The binder covers a surface of the target where several loops run beside two helices, mixing small nonpolar side chains and exposed backbone with charged and polar groups. The target is a thioredoxin-like fold domain-containing protein from the Terrabacteria group, and the binder is a 91-residue minibinder.

Target sequence: MTKRQIEIFTADCPLCDETVQMVQELACSHCEVSIYKLRQEQEKAKRYGVNAVPAIIVNGKLVLTGKPNREQLLAAGVGQSI

Starting binder sequence: SNSVTLPRAGILRKMMVFIFDLDGENYFMRFREDKKKGIVKVIVEIVDGDVILSVIVTVPFSELKKTPSKKELRKIARLGAPELKLLKKNR

The two are predicted to dock like this:
């Protein structure tokens, strides 16, 4: 069984906090959620093509930029079981 | 299942932080709107060691898209860069 890797790039912004909380509420039991601070992880952000936060990476792929709604998170693979 | 292209999440410049490379240095931008004056205050930042140096670049509301392009961000960064470089040298 392969764990789903969910990475969230954040900064000190209102949408970032809301996005983290929503992802943590929806994340499945086999999902690993990592939260990165943009100013501390600049090179990783460049590798993923992150140009703005909040940004969400699922299994190494940038899937969302900006604040998602619940439907967008589910469609992106947050909260789905294997 | 995903049978359609995933829609983009909402991008609102005033509630987000942007990162932009200019001449090998990462600039961060936050936006603060002043609707009464019809302007946007753009807080342009760089990280210098453990500190954040910042300047404000003011642009008219009509000259900045709600989802700024790289070209717009580069233009704003070039306006703020000289003062940021001076602040960095004076530390």

Every complex here is a computed model, and every binding outcome is a prediction rather than a measurement. Each step edits the working design, the best binder so far, and is compared with it. Residues belong to the binder unless identified as the target's.

## Step 1: Position 15

M15, in a loop, rests against target L15. What does M15→V do?

The variant is predicted to bind better and becomes the working design. The binder shifts, placing V15 against target A52. K14 gains a backbone hydrogen bond with target K67, M16 moves from target G66 to target C13, and I19 leaves target Q42. The shorter side chain may let the loop settle where its backbone can pair with the target's.

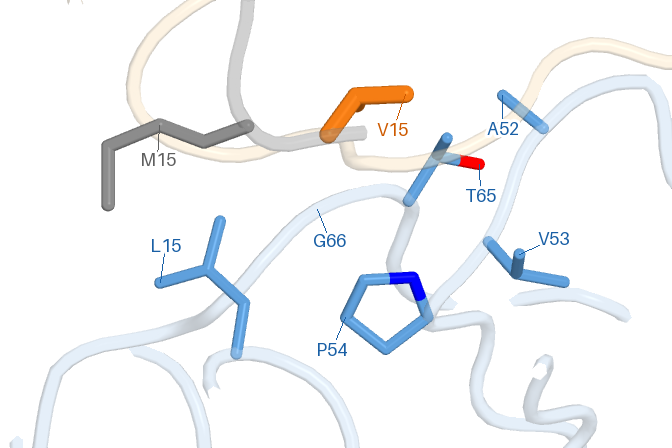
M15→V, with the old binder overlaid on the new pose, shows the old side chain in gray, the new one in orange and target residues, including L15 and A52, in blue. The close-ups each come from a single predicted structure, whose polar contacts are dashed; the text counts only contacts that most of the models share.

## Step 2: Position 70

K70, in the second helix, has no steady contact with the target. How does K70→L fare?

Predicted affinity increases, and the edit is kept. L70 packs against target N51, while I19 gains another hydrogen bond to that residue and regains contact with target Q42. A nonpolar side chain probably settles beside this target loop more readily than flexible, charged lysine.

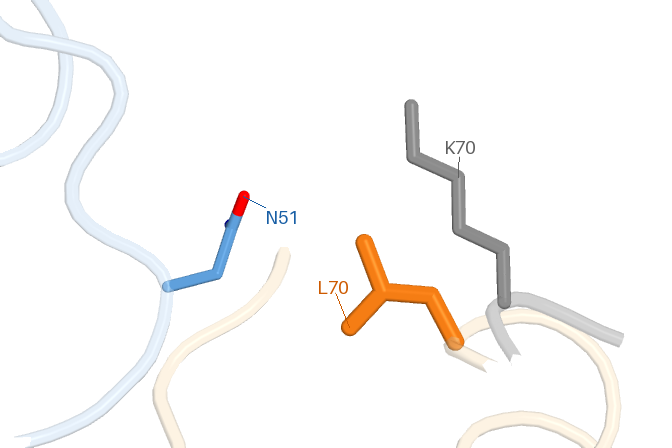
K70→L is shown with target N51.

## Step 3: Position 15

V15 lies against target A52. With L70 in place, what follows from V15→M?

The predicted effect is negative, so valine stays. The binder shifts and M15 meets target P14 and L15, but K14 loses its backbone bond with target K67. This supports the idea that methionine favors a less useful loop placement.

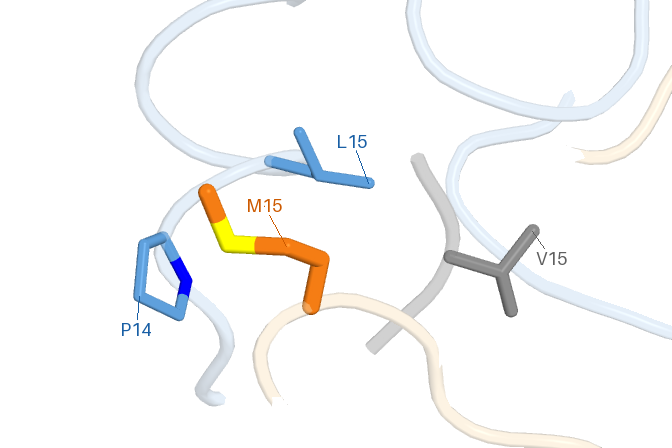
V15→M appears with target P14 and L15, the old binder overlaid on the new pose.

## Step 4: Position 45

E45, on the third strand, forms a salt bridge with target R39. What is the effect of E45→S?

The variant is predicted to bind far worse and is set aside. Its placement on the target is too uncertain to read contacts from. Serine is short and neutral, so loss of the charge pair is a plausible cause.

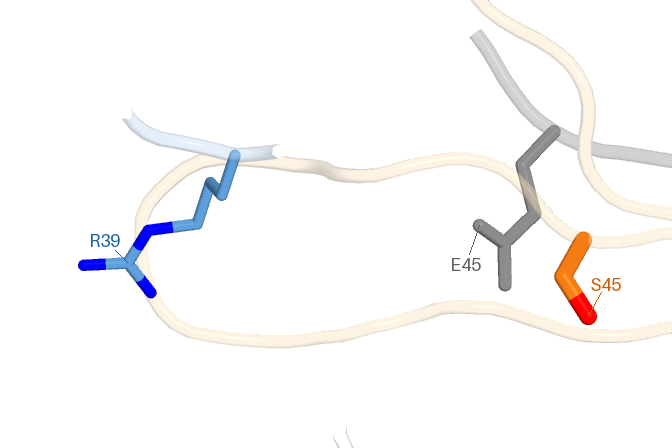
E45→S is shown with target R39.

## Step 5: Position 14

The loop residue K14 touches target G66 and shares a backbone hydrogen bond with target K67. What happens with K14→G?

Predicted affinity decreases sharply, and the edit is dropped. Both contacts disappear as the binder shifts, V15 trades target A52 for target L15, and M16 leaves target C13 and L15. Flexible glycine may loosen the loop, with nothing replacing its hold on target G66 and K67.

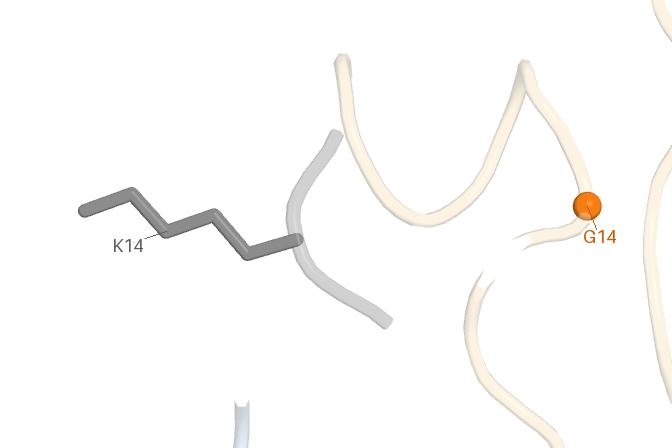
K14→G is shown with the old binder overlaid on the new pose and no target residue near enough to draw.

## Step 6: Position 28

F28, on the second strand, sits against target L38, R39 and Q42. How does F28→Y compare?

It is predicted to destabilize the complex greatly, so F28 stays. The model gives no reliable arrangement of the two proteins. Tyrosine adds only a hydroxyl, which may lack room or a hydrogen-bond partner against this target helix.

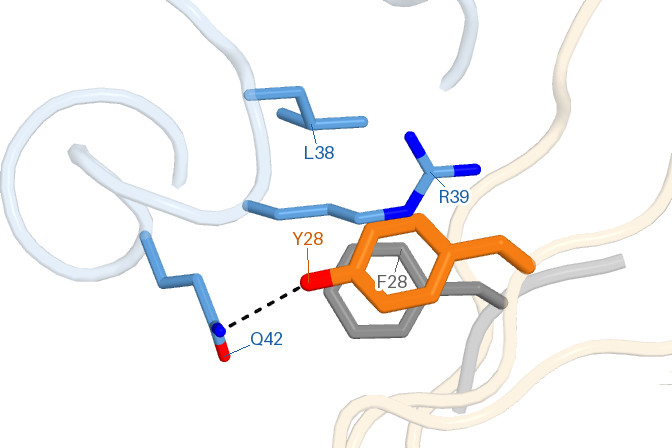
F28→Y appears with target L38, R39 and Q42.

## Step 7: Position 17

V17, on the first strand, contacts target A11 and V53 and pairs its backbone with the latter. What does V17→F bring?

The predicted effect is strongly negative, and valine is retained. F17 keeps the backbone bond and the contact with target A11, but packs against target R39 instead of target V53. M16 also loses target L15. The rigid ring may fit poorly in the space valine fills.

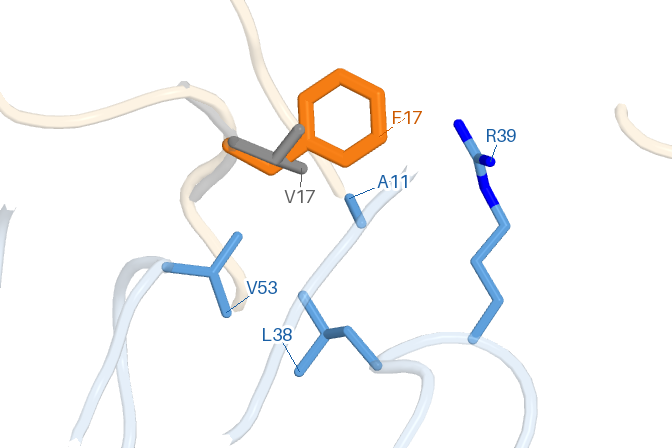
V17→F is shown among target A11, L38, R39 and V53.

## Step 8: Position 19

I19, also on the first strand, touches target L38, Q42 and N51, and its backbone hydrogen-bonds to the last of these. What comes of I19→H?

This variant is predicted to bind much worse and is discarded. No dependable binding position emerges. A polar, flat histidine is probably a poor substitute where isoleucine covers nonpolar target L38.

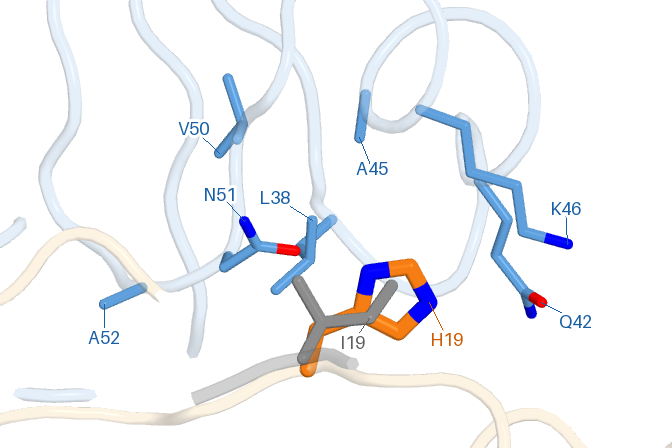
I19→H appears with target residues including L38, Q42 and N51.

## Step 9: Position 45

E45 still pairs its charge with target R39. What does E45→Y do?

Predicted affinity decreases steeply, so glutamate stays. Y45 makes no lasting target contact. R30 no longer sits near the like charge of target R39, but any relief appears too small to repay the lost salt bridge.

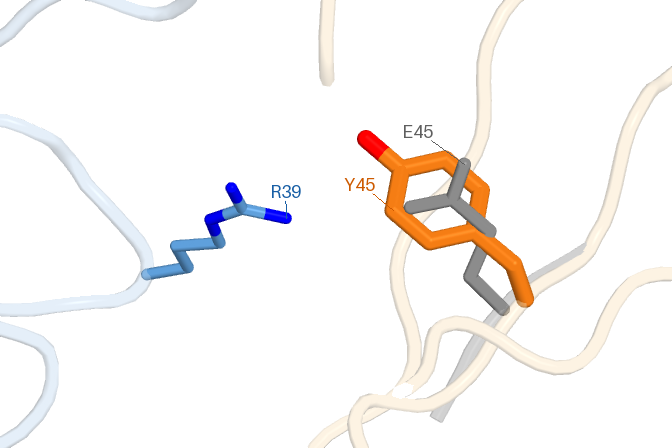
E45→Y is shown with target R39.

## Step 10: Positions 10, 14 and 20

G10, in the first helix, has no steady target contact. K14 holds target G66 and K67, and the loop residue F20 grazes target N51. How does G10→Q/K14→G/F20→P fare?

The combination is predicted to stabilize the complex, and all three edits carry forward. In a shifted pose, Q10 packs against target G66 and K67 and hydrogen-bonds to the latter's backbone. G14 only brushes target C13 and L15, while P20 meets target K46. V4, L6 and R13 gain contacts with target T65, A52 and L15, respectively, as V15 and M16 lose some of theirs.

Q10 may take over the role of K14, which would explain why glycine is tolerated here but not in step 5. Still, no single edit can be given the credit.

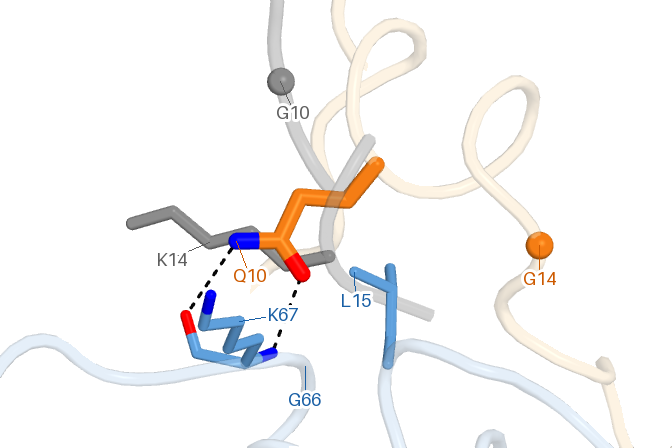
G10→Q/K14→G appears with target L15, G66 and K67, the old binder overlaid on the new pose.

## Step 11: Position 4

V4, in a loop, now leans on target T65. What follows from V4→F?

The design is predicted to bind better, and F4 joins the working design. Its ring lies against target N51 and A52, L6 moves from target A52 to target T65, and R13 gains a salt bridge with target E18. The larger side chain seems to let this segment cover more of the target.

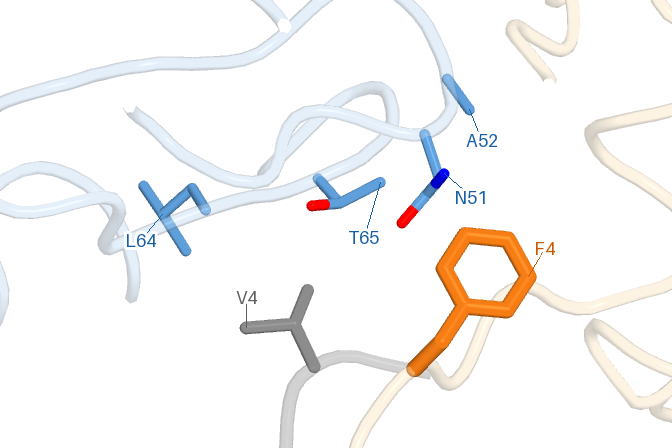
V4→F is shown with target N51, A52, L64 and T65.

## Step 12: Position 10

Q10 contacts target G66 and K67, with a hydrogen bond to the latter's backbone. What is the effect of Q10→F?

Predicted affinity decreases, and glutamine stays. F10 only skims target L15 and K67. F4 loses target A52, and R13 loses its salt bridge. Exposed backbone probably suits an amide better than a ring that cannot make the same hydrogen bond.

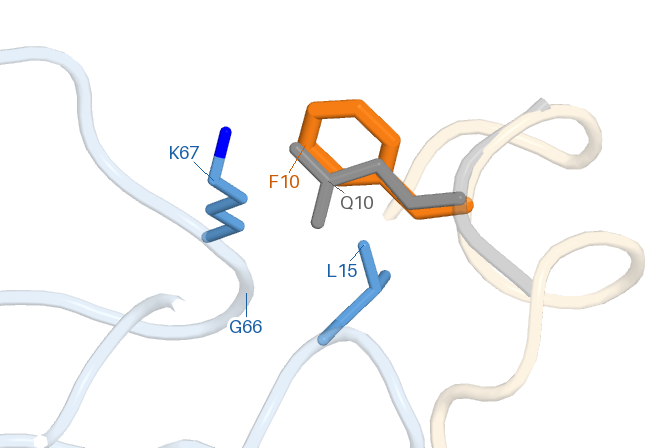
Q10→F appears with target L15, G66 and K67.

## Step 13: Position 70

L70 rests on target N51. What happens with L70→V?

Predicted affinity is essentially unchanged, and the working design keeps leucine. V70 touches the same target residue, suggesting that either branched nonpolar side chain serves. The salt bridge from R13 to target E18 disappears without evident cost.

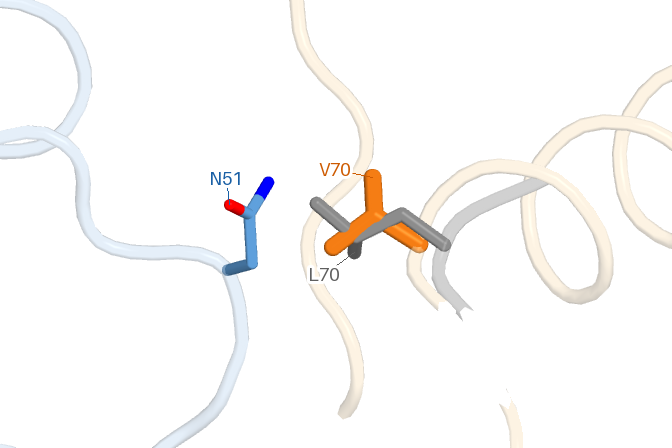
L70→V is shown with target N51.

## Step 14: Position 45

The salt bridge between E45 and target R39 persists in the working design. How does E45→W compare?

The edit is predicted to destabilize the complex severely and is not kept. The binder cannot be placed with confidence. Although tryptophan can stack against arginine, it apparently cannot replace the negative charge here.

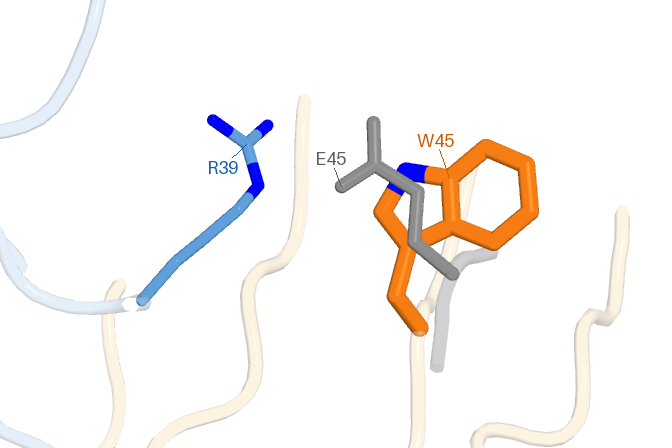
E45→W appears with target R39, the variant overlaid on the earlier design's pose.

## Step 15: Positions 16, 18 and 45

M16 now touches target A11, L38, R39 and V53, pairing its backbone with the last. F18 touches target L38, Q42, A45 and N51, likewise pairing with the last. They thus fill roughly the former places of V17 and I19, probably since the shift in step 10. E45 bridges to target R39. What does M16→Y/F18→M/E45→W do?

The predicted effect is strongly negative, and none of the edits is kept. Both backbone pairings survive. Y16 contacts target A11, C13 and V53 and hydrogen-bonds to the backbone of target D12, but leaves target L38 and R39. M18 packs only against target L38, and W45 finds no steady partner. Since E45→W alone carries a large predicted penalty, the effects of the other two edits are unresolved.

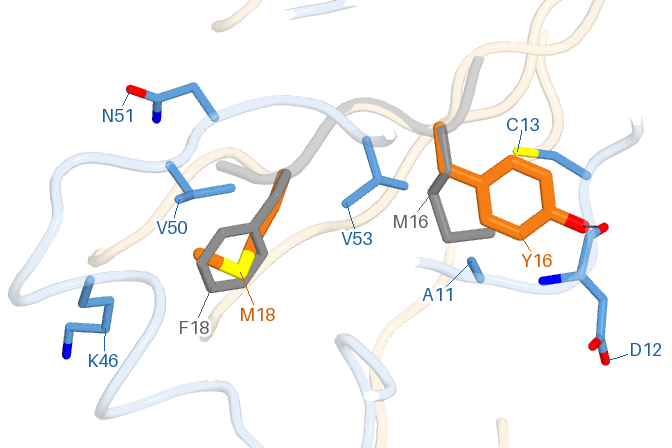
M16→Y/F18→M is shown with target residues including A11, D12, C13, N51 and V53.

## Step 16: Position 18

F18, on the first strand, spans target L38, Q42, A45 and N51. What comes of F18→V?

The variant is predicted to bind worse, so phenylalanine stays. V18 keeps the backbone bonds and its contacts with target L38 and N51, but no longer reaches target Q42 or A45. P20 and D21 also stop packing against target K46. Valine is probably too small to fill this site.

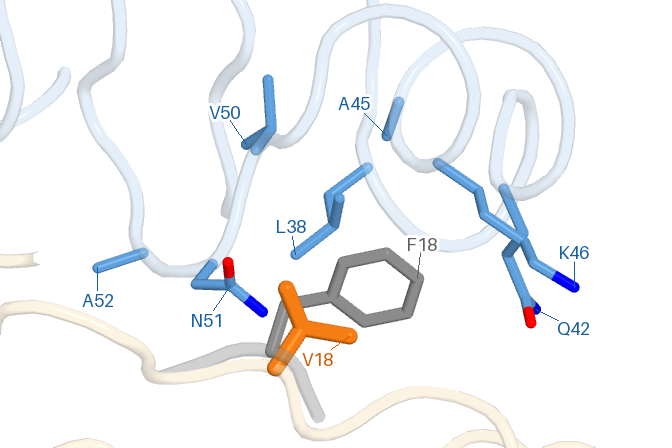
F18→V appears with target residues including L38, Q42, A45 and N51.

## Step 17: Position 30

R30, on the second strand, lies near target R39, which is also positively charged. What does R30→S bring?

The predicted effect is neutral, and R30 remains. S30 has no steady target contact, and R13 loses its salt bridge with target E18. The repulsion may be weak, or its removal may be offset by that loss.

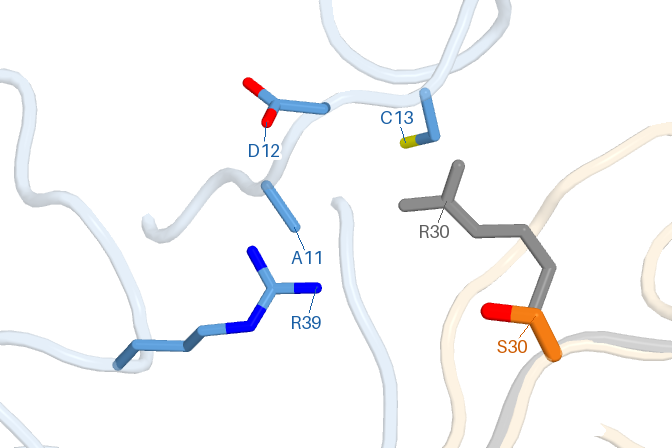
R30→S is shown with target A11, D12, C13 and R39.

## Step 18: Positions 4, 16 and 45

F4 covers target N51 and A52, M16 lies among target A11, L38, R39 and V53, and E45 pairs with target R39. How does F4→I/M16→A/E45→H fare?

Predicted affinity decreases greatly, and the working design stands. I4 makes no lasting contact, A16 keeps only the backbone bond with target V53, and H45 scarcely reaches target R39. L6, Q10 and D21 also lose some packing. Reduced coverage and the missing salt bridge may both contribute, but their shares cannot be separated.

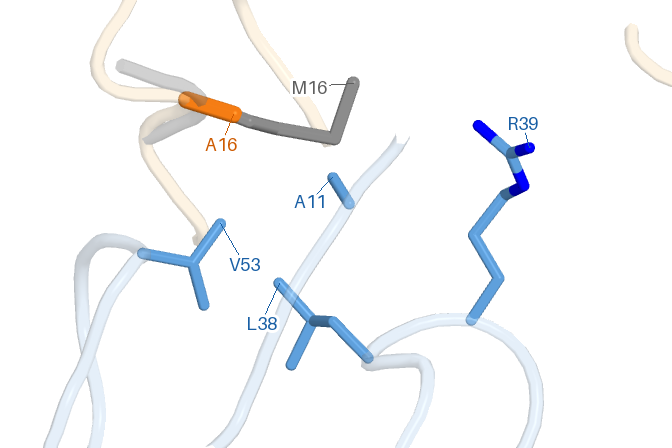
M16→A appears with target A11, L38, R39 and V53.

## What this target wants

The best design overall comes from step 11. It carries V4→F/G10→Q/K14→G/M15→V/F20→P/K70→L and is predicted to bind far better than the start, with a confidently modeled interface.

Final binder sequence: SNSFTLPRAQILRGVMVFIPDLDGENYFMRFREDKKKGIVKVIVEIVDGDVILSVIVTVPFSELKKTPSLKELRKIARLGAPELKLLKKNR

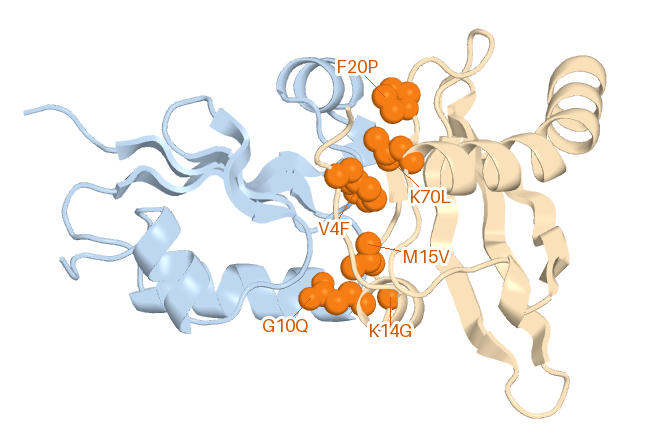
The whole final complex shows the target in pale blue, the binder in pale orange and the side chains that differ from the start as orange spheres.

The predictions most consistently favor glutamate at binder position 45, opposite target R39, with F28, V47 and I52 packed around that arginine. They also favor backbone pairing with target N51 and V53, supported by nonpolar side chains that fit. In the final pose these are M16 near target A11 and the large F18, which reaches target Q42 and A45.

Around this center, the predictions favor a hydrogen bond to the backbone of target K67, supplied by Q10, a phenylalanine at position 4 over target N51 and A52, and leucine or valine at position 70. D21 and N26 add polar contacts with target K46 and Q42, respectively, though no step edits them.

The predictions disfavor serine or aromatic residues at position 45, tyrosine at 28, phenylalanine at 10 and valine at 18. In the earlier pose they also disfavor methionine at 15, phenylalanine at 17 and histidine at 19. Glycine at 14 depends on context: it is predicted to be costly alone, yet is accommodated in a combination where another residue holds target G66 and K67.